Interviewer: The target is an ATP-binding protein from Betaproteobacteria: MHWRIFCECAQDRNVIFYYEGYFSQTIIAAVSDAVKMRTEQVGAANTTRRKLFSSFIEMTQNIIHYSVDAYVTQDNRQFNNEVRHGSICISTQAGRFYLHCANPVNAAVAHQLQQKLEHLRSLTIDDIKREYKRTLRSETPDDSKGAGLGLLTVARDASAPLEFEFTPIENSDHMLFYLKATI

The starting binder is a nanobody: QVQLVESGGGLVQAGGSLRLSCAASGATVSDLFITWFRQAPGKEREFVAAVSSGSDGTTYLPSVKGRFTISRDNAKNTVYLQMSSLKPEDTAVYYCGGADTLADFLGDKYDYWGQGTQVTVSS

Co-folded model of the target and the binder:
């Protein structure tokens, strides 16, 4: 693909941020500042910027949690600096923001995620908000890393139901998981 | 103390029907996310159907959608799995699992489990 064609596609879709690679906490922190700056530059309302930023953080944490493509540095095993491969794209059109992410998952994880996301889609926004409040009041152990809370937070803040898709990866028994949030 | 007890399993001919029950005690069933799972010998535990706390939200495994119906009876504090058009591949031990919150359900955290009930579908 010619580089010029790629740039034209990104401009036509009003892409404000794109990253593909391994997601470390350092990468997420650096990108977070860029996302904040770009959303301020395009004039997003404060509430939209907060929701977009929160959803960006949760969707990247989901990549780290679910991605089957992991890399572990051999020199820092005590801290387990495992990083996970995925992509995230933030774009805007007609006053809305779109977060697209993708990462590979094994077939068992794909099956579980599909069922969870279908169930979440069966709920009304009022159901989602009620359950979010119940979770905040819960005395559940703080050791939960909260993949479920992350998805629930994104669903609460989205202006439309989350969209998702699972497609086979060529020459692999893994699936590519796509998740889209509209803010 | 929350307890879940399954019942209603048995032997049935292909094409037949069964209704499984998941009776709750120590909690109001409408405050839980109740999920039916099944596990055939030598296989991983498999999601079958779920019903949300306090709402009509339901989800089904694609291979059982249209054949199985999950429902909640608050008066009996019980969740049912009505199974119809049963096939030999539906043979498994069926379990009900309970999660306290939607976040727990989404994160596969089930604190409450029944003992399981055997369903055997003969050809």
């Amino acid at each position: 693909m010619h580089w010029r064609i790629f740039c034209e596609c990104a401009q036509d879709r009003n892409v404000i941020f794109y990253y593909e690679g391994y997601f470390s906490q350092t990468i997420i922190a650096a990108v977070s500042d860029a996302v904040k700056m770009r959303t301020e530059q395009v004039g997003a309302a404060n509430t939209t910027r907060r929701k977009l930023f929160s959803s960006f953080i949760e969707m990247t944490q989901n990549i780290i949690h679910y991605s089957v493509d992991a890399y572990v540095t051999q020199d820092n095993r005590q801290f387990n600096n495992e990083v996970r491969h995925g992509s995230i794209c933030i774009s805007t059109q007609a006053g809305r923001f779109y977060l697209h992410c993708a990462n590979p998952v094994n077939a068992a994880v794909a099956h579980q995620l599909q069922q969870k996301l279908e169930h979440l889609r069966s709920l009304t926004i009022d159901d989602i908000k009620r359950e979010y409040k119940r979770t905040l009041r819960s005395e559940t152990p703080d050791d939960s890393k909260g993949a479920g809370l992350g998805l629930l937070t994104v669903a609460r803040d989205a202006s439309a139901p989350l969209e998702f898709e699972f497609t086979p990866i060529e020459n692999s028994d893994h699936m590519l998981f796509y998740l889209k949030a509209t803010i | 103390q929350v307890q879940l007890v399954e019942s209603g399993g048995g032997l049935v001919q292909a094409g037949g029907s069964l209704r499984l029950s998941c009776a709750a005690s120590g909690a109001t069933v409408s405050d839980l996310f109740i999920t039916w799972f099944r596990q055939a010998p030598g296989k991983e535990r498999e999601f079958v159907a779920a019903v949300s706390s306090g709402s009509d939200g339901t989800t089904y495994l694609p291979s059982v959608k249209g054949r199985f119906t999950i429902s909640r009876d608050n008066a009996k504090n019980t969740v049912y799995l009505q199974m119809s058009s049963l096939k030999p591949e539906d043979t498994a031990v069926y379990y009900c699992g309970g999660a306290d919150t939607l976040a727990d359900f989404l994160g596969d955290k089930y604190d409450y489990w029944g003992q399981g009930t055997q369903v055997t579908v003969s050809s």

Where do they meet?

Designer: On a mostly helical surface. Numbering each chain sequentially, the binder's CDR3 covers target Lys116, Leu120, Leu149 and Leu152, while CDR1 and CDR2 meet target Glu131 and Arg134. CDR2 and CDR3 both touch target His119. All structures and effects here are computed, with each design judged at its predicted interface rather than measured.

Interviewer: The first mutant combines S53A, G54R and F105Y. What happens?

Designer: Originally, binder Ser53 hydrogen-bonds to target Glu131 and Arg134, Gly54 grazes target Arg130, and Phe105 rests against target Lys116 and His119, with a backbone hydrogen bond to Lys116. The combination is predicted to be advantageous and becomes the parent. Tyr105 keeps those contacts and adds a hydrogen bond to His119, which also trades one with binder Thr59 for one with binder Gly57. Ala53 gives up the serine's bonds, and Arg54 lies against target Arg134. No single substitution can take the credit.

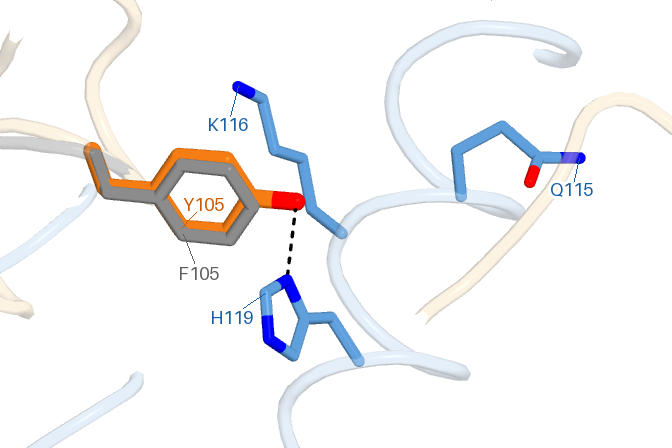
F105Y beside target Gln115, Lys116 and His119, with the old side chain gray, the new one orange and target residues blue. Dashes in these pictures mark polar contacts in a single prediction; the description keeps to bonds found in a majority of the models.

Interviewer: What about A53V, where the alanine just brushes target Glu131?

Designer: It is predicted to be severely damaging. Valine makes only glancing contact with target Glu131 and Arg134, and binder Gly57 loses its bond to target His119. The branched side chain may disturb CDR2.

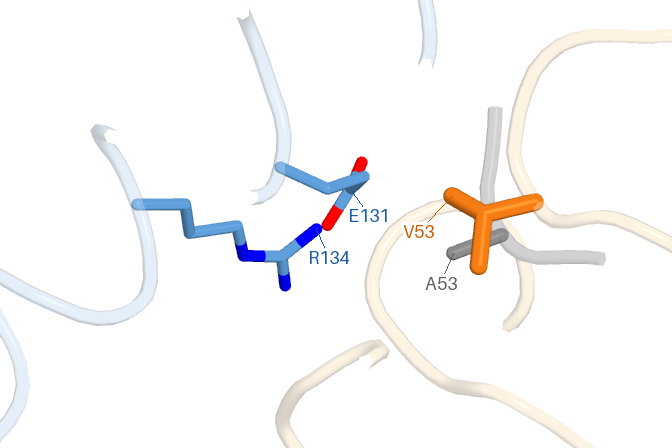
A53V beside target Glu131 and Arg134.

Interviewer: F33D replaces a ring that lies against target Glu131. How does it fare?

Designer: Heavy damage is predicted, and no reliable binding pose emerges. Aspartate probably sacrifices the packing while bringing negative charge toward the glutamate.

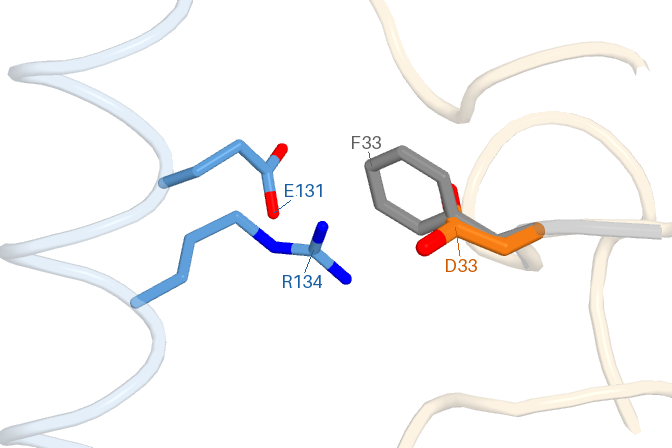
F33D laid onto the parent's pose, near target Glu131 and Arg134.

Interviewer: And Y105H, at the tyrosine contacting target Lys116 and His119?

Designer: This mutant is predicted to be strongly damaging. Its placement is uncertain, but the smaller ring may be unable to supply both the packing and the hydroxyl's reach.

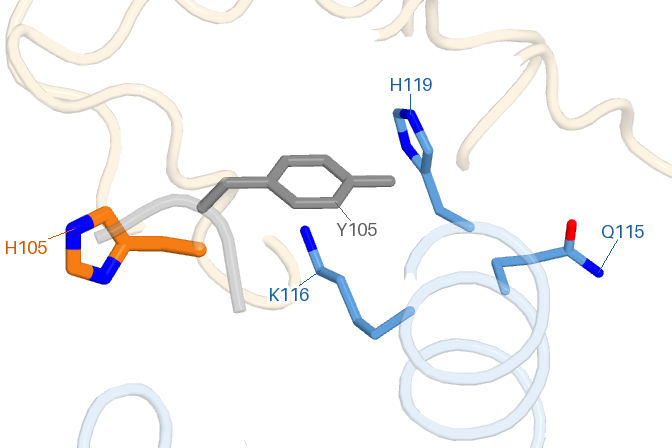
Y105H laid onto the parent's pose, near target Gln115, Lys116 and His119.

Interviewer: Binder Ala103 sits against target Thr135 and Leu149. What does A103D do?

Designer: The prediction is severe damage, with no dependable pose. Burying a carboxylate beside a leucine is probably costly.

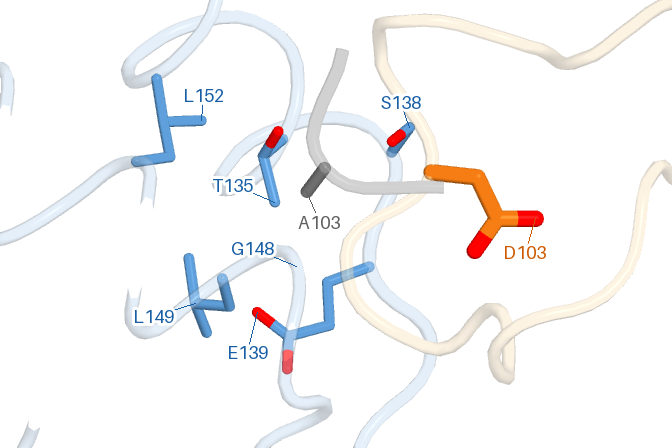
A103D laid onto the parent's pose, near target Thr135, Leu149 and Leu152.

Interviewer: And the opposite charge at that contact, A103K?

Designer: Lysine is also predicted to be very damaging, again leaving the pose unresolved. Since both charges fail, the spot seems to need something small and uncharged.

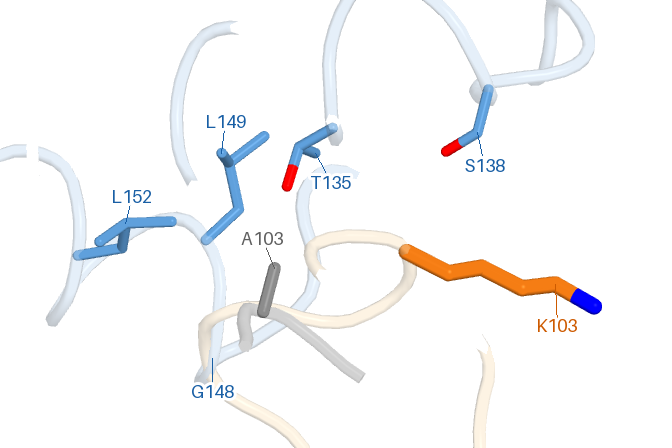
A103K laid onto the parent's pose, near target Thr135, Leu149 and Leu152.

Interviewer: S30D changes a CDR1 serine with no consistent target contact. What follows?

Designer: It is predicted to be advantageous and joins the parent. Aspartate makes no lasting contact either, so the contacts don't explain the gain.

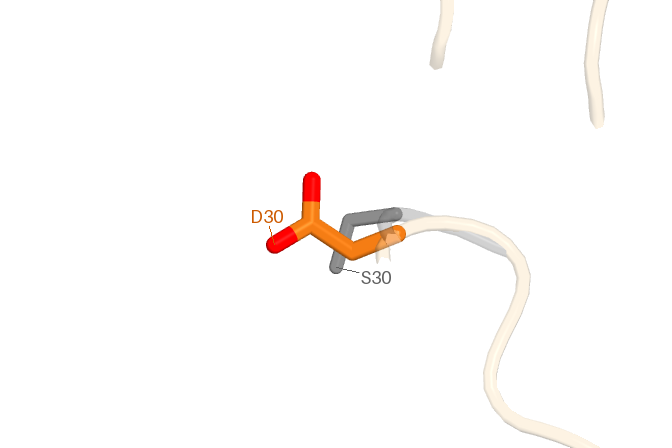
S30D, with no target residue near enough to draw.

Interviewer: How about L106I? That leucine nestles among target Lys116, Leu120, Gly148 and Leu152.

Designer: The swap is predicted to be highly damaging, and the binder cannot be placed with confidence. Isoleucine is similarly hydrophobic but branches nearer the backbone, which suggests that this patch selects for shape.

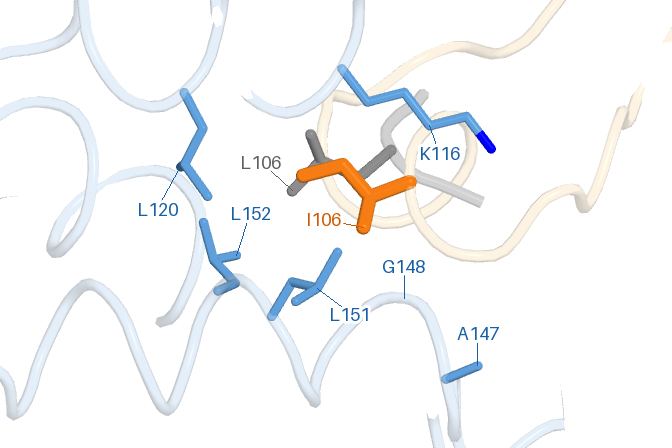
L106I among target Lys116, Leu120, Gly148 and Leu152.

Interviewer: And T58S, where the threonine has a backbone hydrogen bond to target Ser122?

Designer: Serine is predicted to be advantageous, so it is carried forward. The bond persists, and no new contact accounts for the improvement.

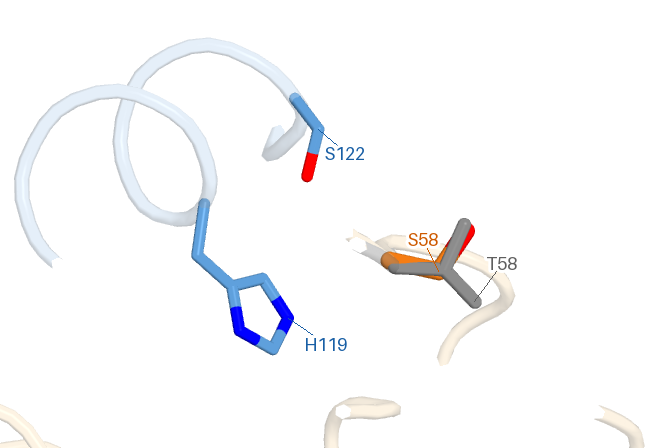
T58S beside target His119 and Ser122.

Interviewer: What does R54E do?

Designer: In the current parent, binder Arg54 forms a salt bridge with target Glu131 and leans on target Arg134, close to the like charges of that residue and target Arg130. Reversing its charge is predicted to be severely damaging. Glutamate gains a salt bridge to Arg130, but that apparently cannot replace the lost bridge and packing.

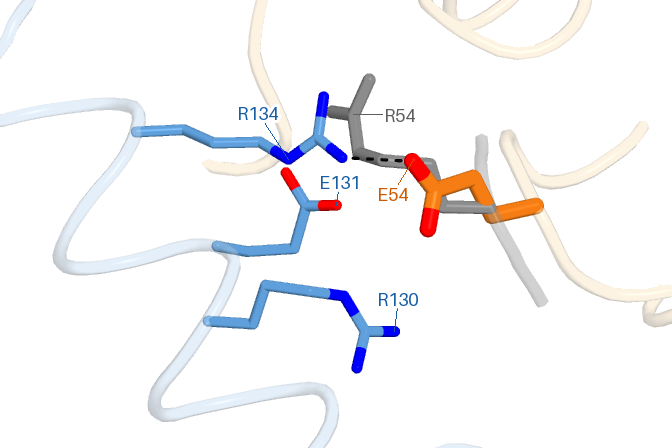
R54E beside target Arg130, Glu131 and Arg134.

Interviewer: Y105D replaces the tyrosine lying along target Lys116 and His119. What is the result?

Designer: Major damage is predicted, without a trustworthy pose. Taken with the histidine mutant, this suggests that a large aromatic side chain matters here.

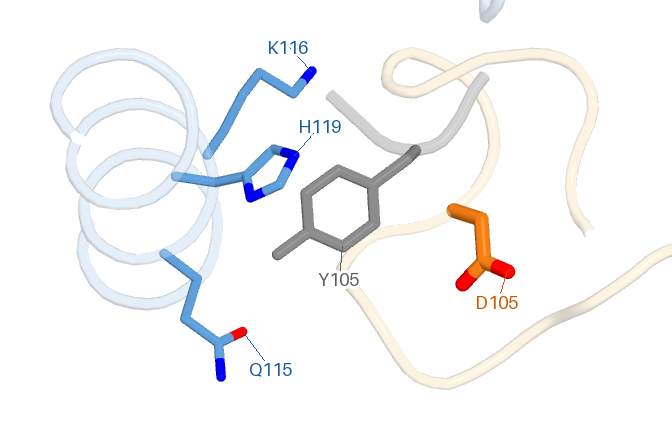
Y105D laid onto the parent's pose, near target Gln115, Lys116 and His119.

Interviewer: And D111N, at a CDR3 aspartate with no stable target contact?

Designer: It is predicted to be tolerated, essentially neutral, so the parent stays. Asparagine also stays clear of the target, so this charge probably matters little.

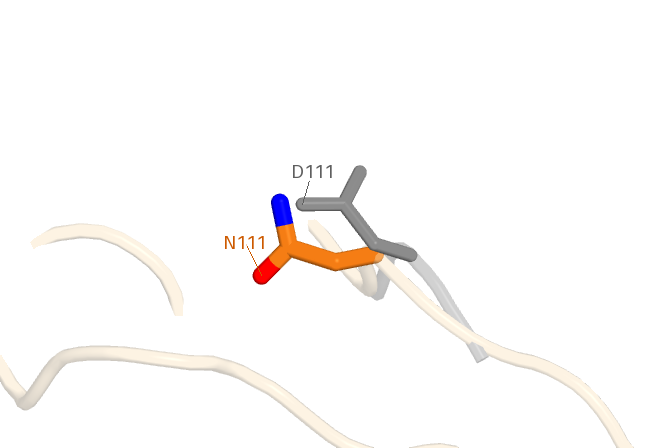
D111N, with no target residue near enough to draw.

Interviewer: Binder Asp108 touches target Gln112 and Lys116, forming a salt bridge with the lysine. What about D108F?

Designer: That is predicted to be damaging. Phenylalanine touches both and reaches target Tyr66, Val109 and Leu113, but the salt bridge disappears. The pose shifts, and binder Phe33 leaves target Glu131. The wider packing apparently doesn't repay those losses.

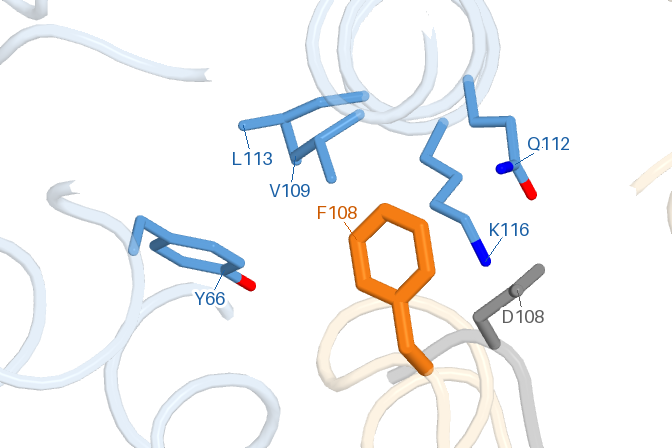
D108F among target Tyr66, Val109, Gln112, Leu113 and Lys116.

Interviewer: How does S58Y fare, at the serine with the backbone bond to target Ser122?

Designer: Tyrosine is predicted to be tolerated, with no real change, and the parent keeps serine. The bond survives with all three residues, so it doesn't explain why threonine does less well.

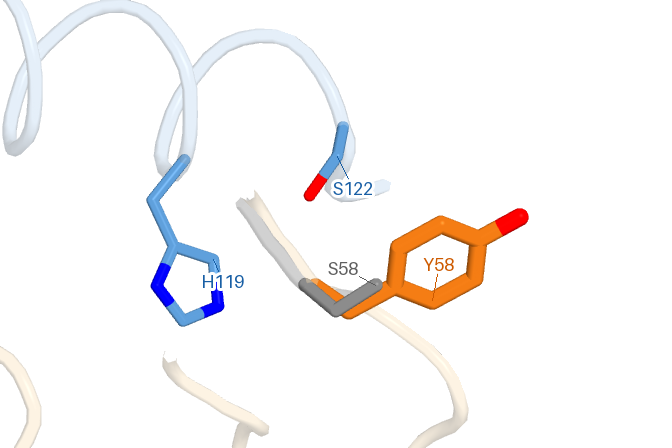
S58Y beside target His119 and Ser122.

Interviewer: And R54D, replacing the arginine that pairs with target Glu131 and rests on target Arg134?

Designer: It is predicted to be strongly damaging. Aspartate bridges to target Arg130 but sits near Glu131's negative charge. Binder Asp31 and Asp100 gain backbone bonds to target Arg134, while binder Asp108 loses its packing against target Gln112. Both acids at position 54 forfeit arginine's bridge and packing, which is the likely shared cause.

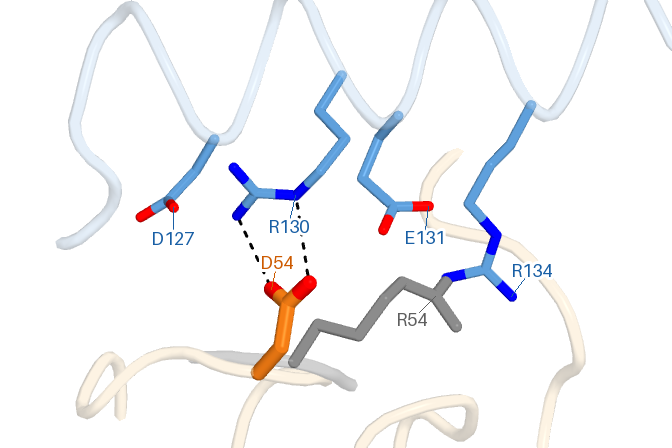
R54D beside target Asp127, Arg130, Glu131 and Arg134.

Interviewer: Which design is best overall?

Designer: The one carrying S30D, S53A, G54R, T58S and F105Y. It is predicted to be far better than the start, with a confidently modelled interface: QVQLVESGGGLVQAGGSLRLSCAASGATVDDLFITWFRQAPGKEREFVAAVSARSDGSTYLPSVKGRFTISRDNAKNTVYLQMSSLKPEDTAVYYCGGADTLADYLGDKYDYWGQGTQVTVSS

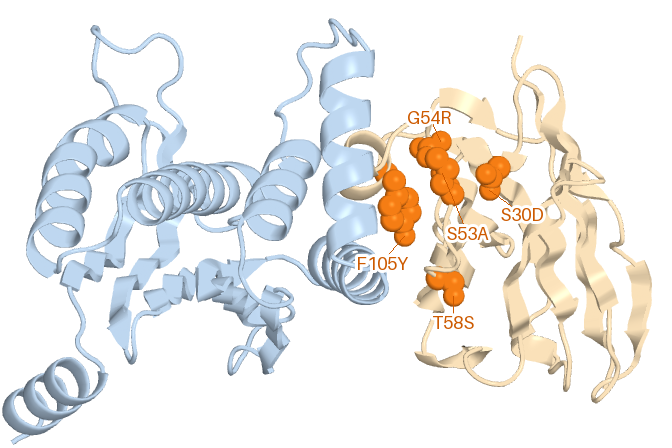
The final complex, with the target pale blue, the binder pale orange and side chains that differ from the start as orange spheres.

Interviewer: What does this target want from a binder?

Designer: The predictions favor a closely fitted CDR3: small Ala103 against target Thr135 and Leu149, Leu106 in the hydrophobic patch, a large aromatic such as Tyr105 along target Lys116 and His119, and Asp108 pairing with that lysine. Binder Leu102 and Tyr110 also make contacts, though no mutant tests them.

In the other loops, they favor Phe33 against target Glu131, a small residue at 53, and Arg54 reaching target Glu131 and Arg134. Binder Asp30 and Ser58 help for reasons the contacts don't reveal.

They argue against acids at binder positions 33, 54 and 105, histidine at 105, either charge at 103, valine at 53, isoleucine at 106, and trading the salt bridge at 108 for aromatic bulk.